The target is a bacterial CENP-V/GFA domain-containing protein.

Target sequence: MGLTGGCQCGAIRYEVEGDPLTHALCHCIDCRRSAGAPMVAWTMFPTEAIRITGAPTTYASSTHGRRMFCSTCGTGLFYTNDQNLPGITDIQSATFDDPDAVPAQAHVQTADRIGWMENAHELPSFERYPPQD

Starting minibinder sequence: GKEEARANVELFYLGVKYMTKEDYKELKEAEKKGDYTKVLRKIMKRLVKEHPKDAKVLKKFLDDEEFVARFNGPAYFQFIAFAALAKNLRNQ

Backbone model:
């Protein structure tokens, strides 16, 4: 059995066969703005390994870049670039049903990293809401 | 086309399975010099020669200037993927 996931509302689901080729945390400006997030976790798979149920909406982010998302709930899901990454589809790994199944391997594009993200792991952390007192 | 897509997938798998620490160092230096495509092509030609059964489609493309030109464009995701894979081979 492969990995499964989908958008927040369930209108788009996917299944993948096998392990991803790579798992990277991208800090580039385009990824940050596209997702509205400080970085985006991407898993690359051969496109033929992915089965999609539902119809994601596509935004042409550049001449060859395509970002695919759920138009109902806004969840970003996939990225392709047939010039630079033929045969490959990126999946936003935070949308896996079990996102711990495949650990991330590297940070990329840290030249664009938000400065405070560099030490985010050192911030105070709370398992739930912070205590009021 | 479909053959180019398969060649690119084979290129990724070869990198995962067989790239060495020395290959990773060489790619990192090439990144700094803007010479990444040339060094990657050299490494992959060596790996194809050493592992021909894992590179049946890819071997047809390593001297194809159209295919190799992808390494010269902003192979942004390819570059990211190979840099990440080379690092992780050190940890396995």
């Amino acid at each position: 059995m492969g990995l499964t996931g989908g958008c927040q509302c369930g209108a788009i689901r996917y299944e993948v066969e096998g392990d991803p080729l790579t798992h990277a945390l991208c800090h580039c400006i385009d990824c940050r703005r596209s997702a509205g997030a400080p970085m985006v976790a991407w898993t690359m798979f051969p496109t033929e390994a992915i089965r999609i149920t539902g119809a994601p909406t596509t935004y042409a982010s550049s001449t060859h870049g395509r970002r695919m998302f759920c138009s109902t709930c806004g969840t970003g899901l996939f990225y392709t670039n047939d010039q630079n990454l033929p045969g490959i589809t990126d999946i936003q790994s935070a949308t896996f049903d079990d996102p711990d199944a495949v650990p991330a391997q590297a940070h990329v594009q840290t030249a664009d990293r938000i400065g405070w993200m560099e030490n985010a792991h050192e911030l105070p952390s709370f398992e739930r809401y912070p205590p009021q007192d | 086309g479909k053959e180019e897509a398969r060649a690119n997938v084979e290129l990724f798998y070869l990198g995962v399975k067989y790239m060495t620490k020395e290959d990773y160092k060489e790619l990192k230096e090439a990144e700094k010099k803007g010479d990444y495509t040339k060094v990657l092509r050299k490494i992959m030609k060596r790996l194809v020669k050493e592992h021909p059964k894992d590179a049946k489609v890819l071997k047809k493309f390593l001297d194809d200037e159209e295919f190799v030109a992808r390494f010269n464009g902003p192979a942004y995701f390819q570059f990211i993927a190979f840099a990440a894979l080379a690092k992780n081979l050190r940890n396995q």

All structures and effects on binding described here are computed, so take them as plausible guesses rather than measurements.

With binder Arg70 to Lys and Asn88 to His, predicted recognition of the target is about the same as at the start. Arg70, in helix 5, hydrogen-bonds to the backbone of target Gln83 and rests against Pro86, whereas lysine only grazes both. Binder position 88 makes no lasting contact either way. The arginine's contacts look dispensable, and the starting design remains the current lead.

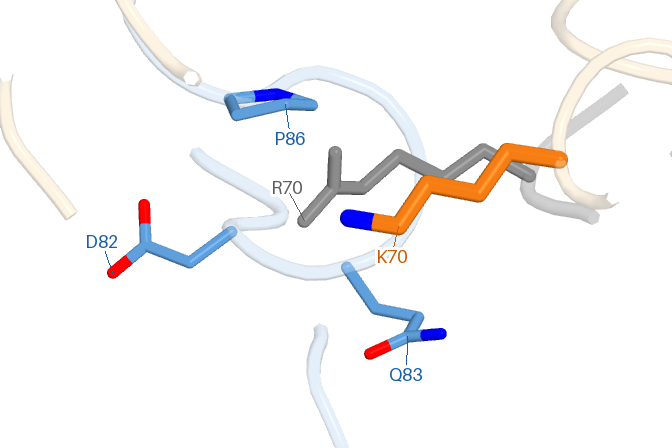
Binder Arg70 to Lys, with the old side chain gray, the new one orange, and target Asp82, Gln83 and Pro86 blue. Each close-up shows one of several predicted models, with close polar atoms joined by dashes; the text follows the consensus of the predictions, so the two can differ.

Mutating Phe12 to Arg and Pro74 to Ile seems to diminish predicted affinity severely. Phe12, in helix 1, lies against target Leu21 and Met44, while Pro74 is outside the interface. The variant cannot be placed reliably. A charge in that hydrophobic patch is the likely problem, though replacing the proline could also matter.

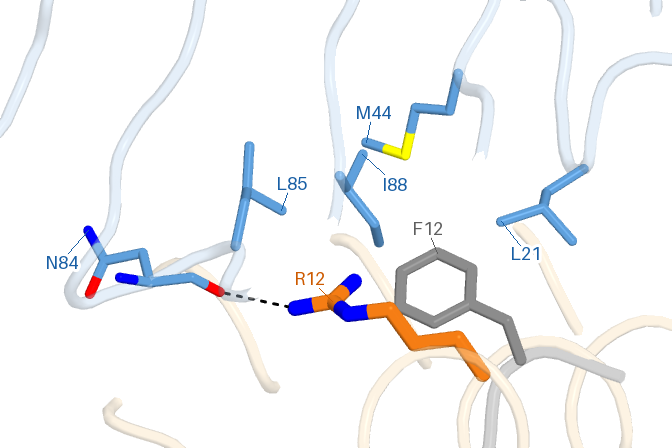
Binder Phe12 to Arg among target Leu21, Met44, Leu85 and Ile88.

In the Val9 to Met variant, modelled recognition is far poorer than in the current lead. Val9 sits against target Pro46, and this mutation alone leaves no convincing binding mode. I suspect there is too little room for the longer side chain.

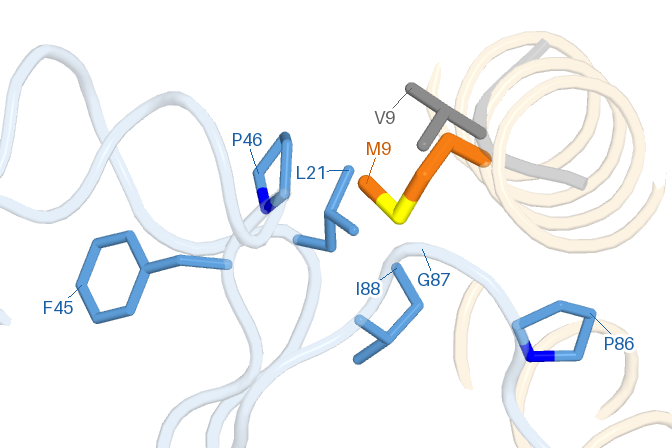
Binder Val9 to Met, overlaid on the earlier pose, near target Pro46, Pro86 and Gly87.

Relative to the current lead, Val16 to Tyr, Ala75 to Ser and Leu85 to Tyr hardly alter the predicted association. Tyr16 leans on target Leu21 more fully than valine does, Tyr85 brushes target Gln105, and binder Ala5 settles against target Pro86. Ser75 loses a faint contact with target Asn84. The extra packing brings no clear net gain, so none is kept.

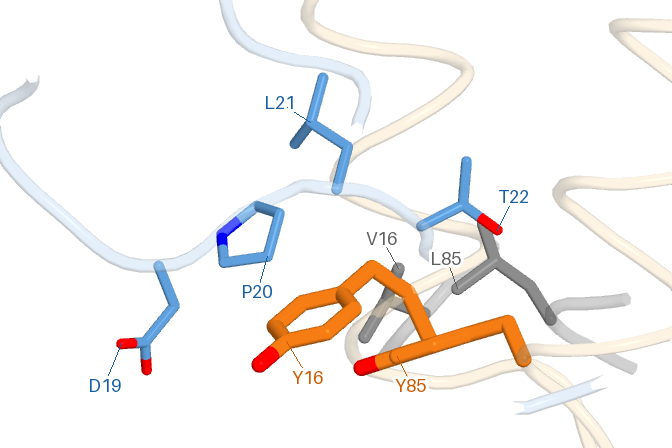
Binder Val16 to Tyr and Leu85 to Tyr, with target Asp19 through Thr22.

With Tyr76 to Leu, Gln78 to Phe and Leu85 to Ala, computed recognition is essentially unchanged. Of these helix 6 residues only Tyr76 reaches the target, just skimming its Asn84, and none of the replacements makes a lasting contact. Binder Ala5 again meets target Pro86. The current lead stands.

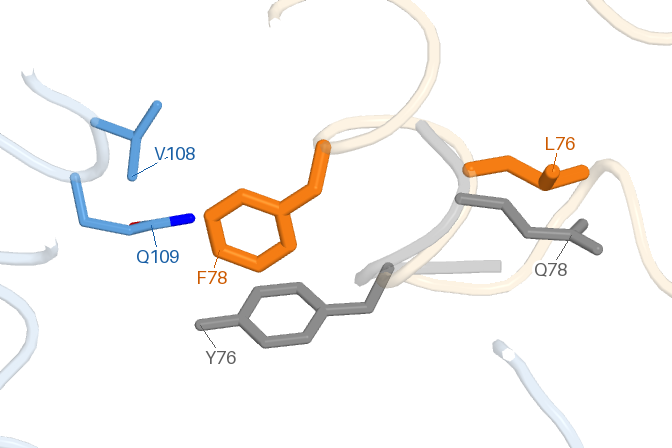
Binder Tyr76 to Leu and Gln78 to Phe, with the old binder overlaid on the new pose and target Val108 and Gln109 shown.

Tyr13 to Arg appears to enhance predicted affinity, and this variant becomes the current lead. Both side chains lie against target Leu21, so the contacts don't explain the gain. Arginine may preserve that packing with its aliphatic stem while offering a positive charge to the region around target Asp19.

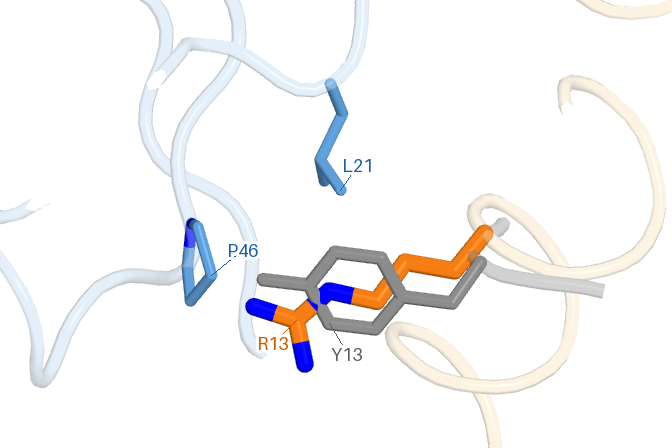
Binder Tyr13 to Arg, with target Leu21 and Pro46.

In the variant combining Val16 to Lys, Lys25 to Glu and Tyr76 to Phe, expected recognition roughly equals that of the current lead. Lys16 trades light contact with target Leu21 and Thr22 for a hydrogen bond to the Pro20 backbone. Phe76 loses touch with target Asn84, and position 25 stays out of the interface. The binder shifts, bringing its Ala5, Gln78 and Leu85 against target Pro86, Met44 and Gln105, respectively, while its Phe12 leaves target Leu85. Gains and losses may cancel, and the mutations are dropped.

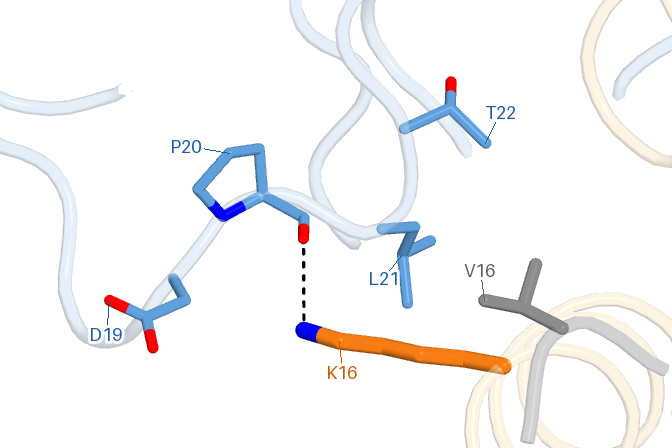
Binder Val16 to Lys beside target Asp19 through Thr22.

Together, Ala5 to Gly, Tyr36 to Gln and Ala86 to Leu strengthen the modelled association, and all are carried forward. Leu86 reaches target Gln105, which alanine does not, and the starting design's salt bridge between binder Arg6 and target Glu48 reappears. Position 5 still just grazes target Pro86 and Gly87, and position 36 stays clear. Leucine's reach is an attractive explanation, but it is not tested alone.

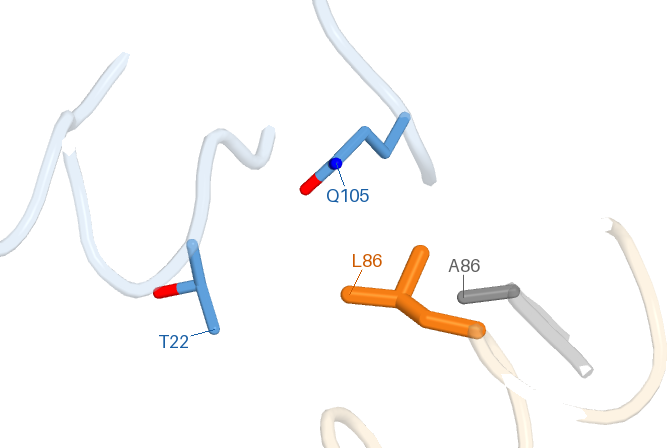
Binder Ala86 to Leu near target Thr22 and Gln105.

With Arg6 to Asn and Asn8 to Val, predicted recognition is poorer. Asn6, short and neutral, cannot keep the salt bridge to target Glu48. Val8 nestles against target Pro86 and Ile88 but gives up asparagine's hydrogen bond to the Pro86 backbone, and binder Phe12 loses target Ile88. The new packing apparently cannot repay these losses.

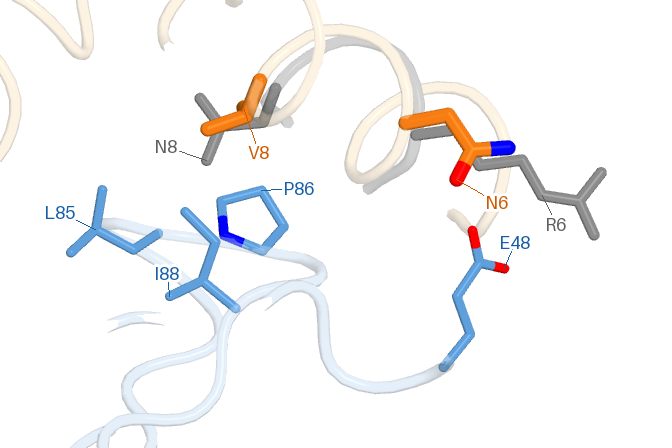
Binder Arg6 to Asn and Asn8 to Val, with target Glu48, Pro86 and Ile88.

Val16 to Gln with Gly73 to Asn seems to raise computed affinity, and both join the current lead. Gln16 hydrogen-bonds to the backbone of target Leu21, a residue valine only brushes. Asn73, in a loop, bonds to target Asn84, where glycine offers nothing. The binder repositions, setting its Tyr76 against target Pro86 and its Phe79 against target Leu85, while Phe12 parts from target Ile88. Either hydrogen bond, or the new seating of helix 6, could be responsible.

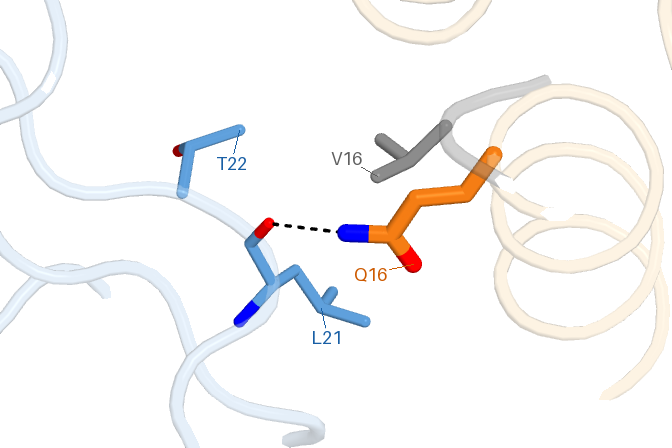
Binder Val16 to Gln beside target Leu21 and Thr22.

In the variant with Gly5 to Leu, Phe12 to Tyr and Asn73 to Ser, predicted recognition falls far below that of the current lead. No trustworthy complex emerges, so I can only reason from the old contacts. Leucine may crowd target Pro86 and Gly87, tyrosine adds a hydroxyl to a ring lying against target Leu21 and Thr22, and serine may be too short to reach target Asn84.

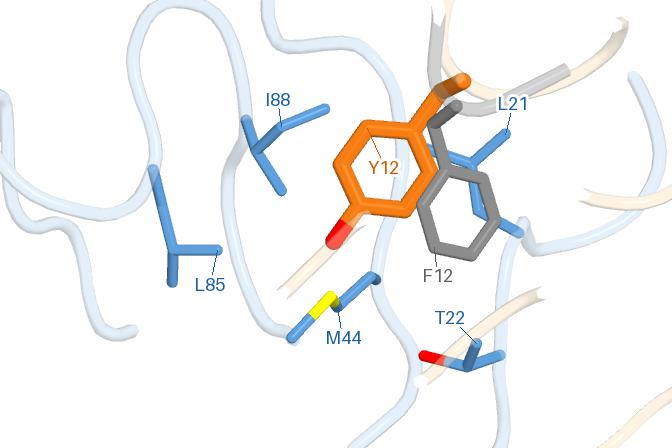
Binder Phe12 to Tyr among target Leu21, Thr22, Met44, Leu85 and Ile88.

Relative to the current lead, Asp54 to Glu, Ala81 to Leu and Ala83 to Ile tighten the predicted association and are kept. Only Ile83 reaches the target, lightly, at Thr22. Elsewhere, binder Val9 gains target Gly87, and binder Phe12 exchanges target Thr22 for Leu85 and Ile88. The mutated residues' own contacts explain little, so the benefit may be indirect, perhaps through packing within the binder.

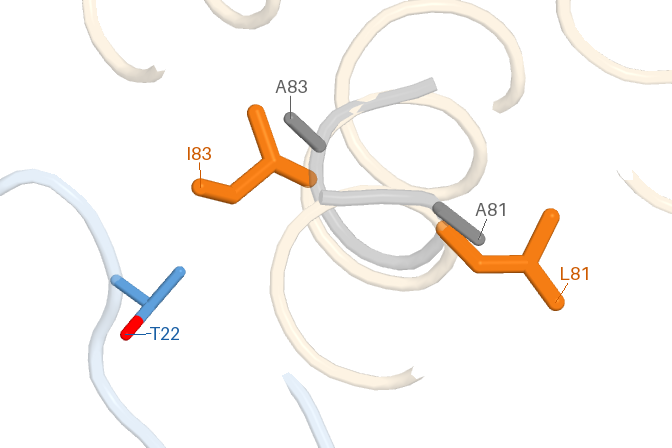
Binder Ala81 to Leu and Ala83 to Ile, with target Thr22.

In the Phe79 to Met variant, modelled recognition is about the same. Methionine covers target Met44 and Leu85 as the ring does, although binder Tyr76 slips off target Pro86. This site seems to need hydrophobic bulk more than aromaticity. The current lead retains Phe79.

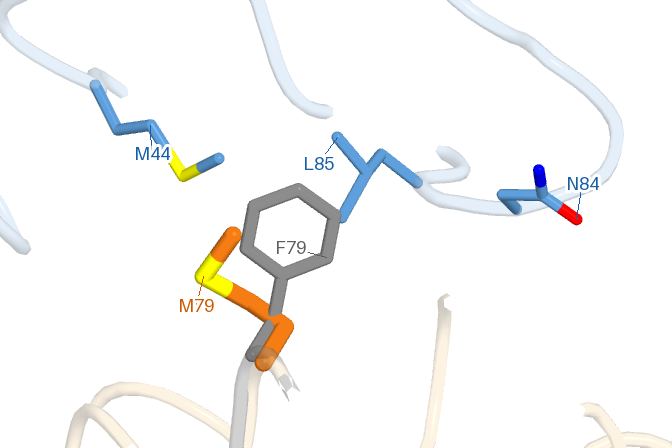
Binder Phe79 to Met near target Met44, Asn84 and Leu85.

Arg13 to Leu, Ile83 to Arg and Leu86 to Phe appear to lower predicted affinity. Leu13 still lies on target Leu21 but cannot make the hydrogen bond that Arg13 by now donates to the backbone of target Asp19. Arg83 only skims target Thr22 and Met44, and Phe86 keeps leucine's contacts with target Thr22 and Gln105. Binder Gln16 also loses a bond to the target's Pro20 backbone, and binder Tyr76 moves from target Pro86 to Asn84, which binder Ala75 leaves. The lost backbone bonds are a plausible cause.

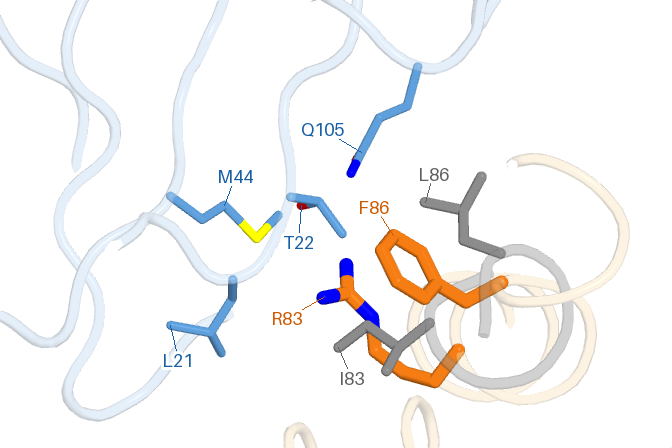
Binder Ile83 to Arg and Leu86 to Phe, with target Thr22, Met44 and Gln105.

With Arg6 to His, Arg13 to Val and Phe82 to Asn, computed recognition is much poorer than in the current lead. There, Arg6 pairs with target Glu48, Arg13 engages target Asp19 and Leu21, and Phe82 spans target Thr22, Ala24, Ala106 and Val108. The variant has no well-defined docking position, probably because it sacrifices long charged side chains and a hydrophobic anchor at once.

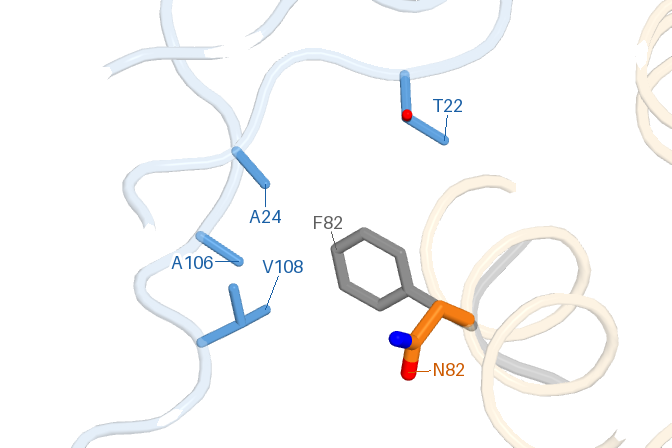
Binder Phe82 to Asn, overlaid on the earlier pose, with target Thr22, Ala24, Ala106 and Val108.

Gly15 to Ala with Val48 to Thr leaves the expected association about where it is. Neither binder position engages the target before or after, which fits a neutral result, and neither mutation is retained.

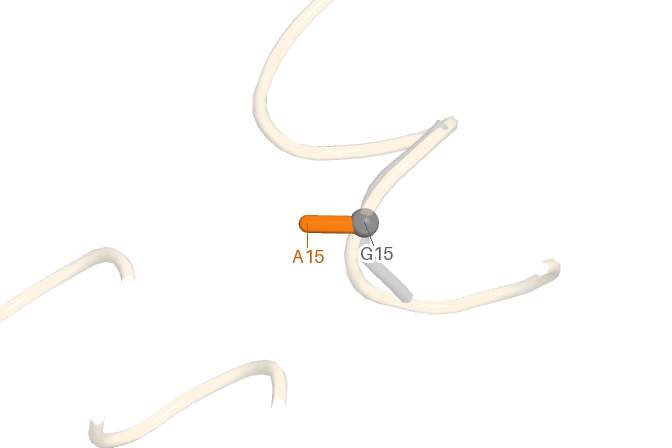
Binder Gly15 to Ala, with no target residue near enough to show.

The best design overall carries Ala5 to Gly, Tyr13 to Arg, Val16 to Gln, Tyr36 to Gln, Asp54 to Glu, Gly73 to Asn, Ala81 to Leu, Ala83 to Ile and Ala86 to Leu. It is predicted to bind far better than the start, with a confidently modelled interface.

Final sequence: GKEEGRANVELFRLGQKYMTKEDYKELKEAEKKGDQTKVLRKIMKRLVKEHPKEAKVLKKFLDDEEFVARFNNPAYFQFILFIALLKNLRNQ

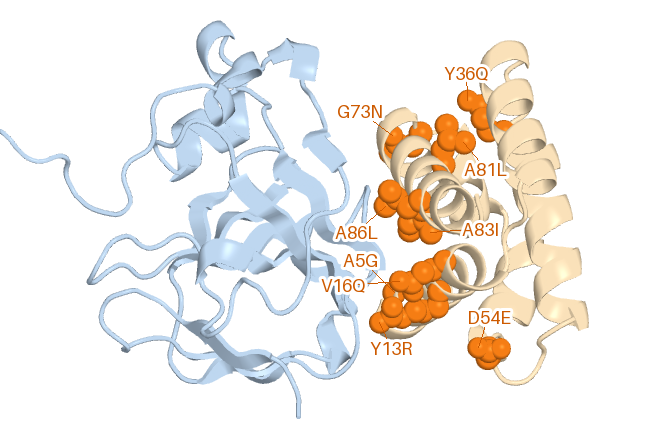
The final complex, with the target pale blue, the binder pale orange and side chains that differ from the start as orange spheres.

The predictions favor a binder that covers this target's hydrophobic surface with helices 1 and 6 and hydrogen-bonds to the exposed backbone nearby. On helix 1, that means a compact Val9 against target Pro46 and Gly87, and Phe12 among target Leu21, Leu85 and Ile88. Polar side chains surround them: Arg6 for target Glu48, Asn8 for the target backbone at Pro86, Arg13 for that at Asp19, and Gln16 for that at Pro20 and Leu21. Binder Asn73 adds a bond to target Asn84, while the bond from binder Arg70 to target Gln83 appears optional.

On helix 6, the favored side chains are mostly large and hydrophobic: Phe or Met at 79 for target Met44 and Leu85, Phe82 for the patch around target Ala24 and Val108, and Leu86 for target Thr22 and Gln105.

The clearest thing to avoid is methionine at binder position 9. Combined mutations also argue, less directly, against a charge or hydroxyl at 12, a small polar residue at 82, and giving up the polar contacts at 6, 8 and 13.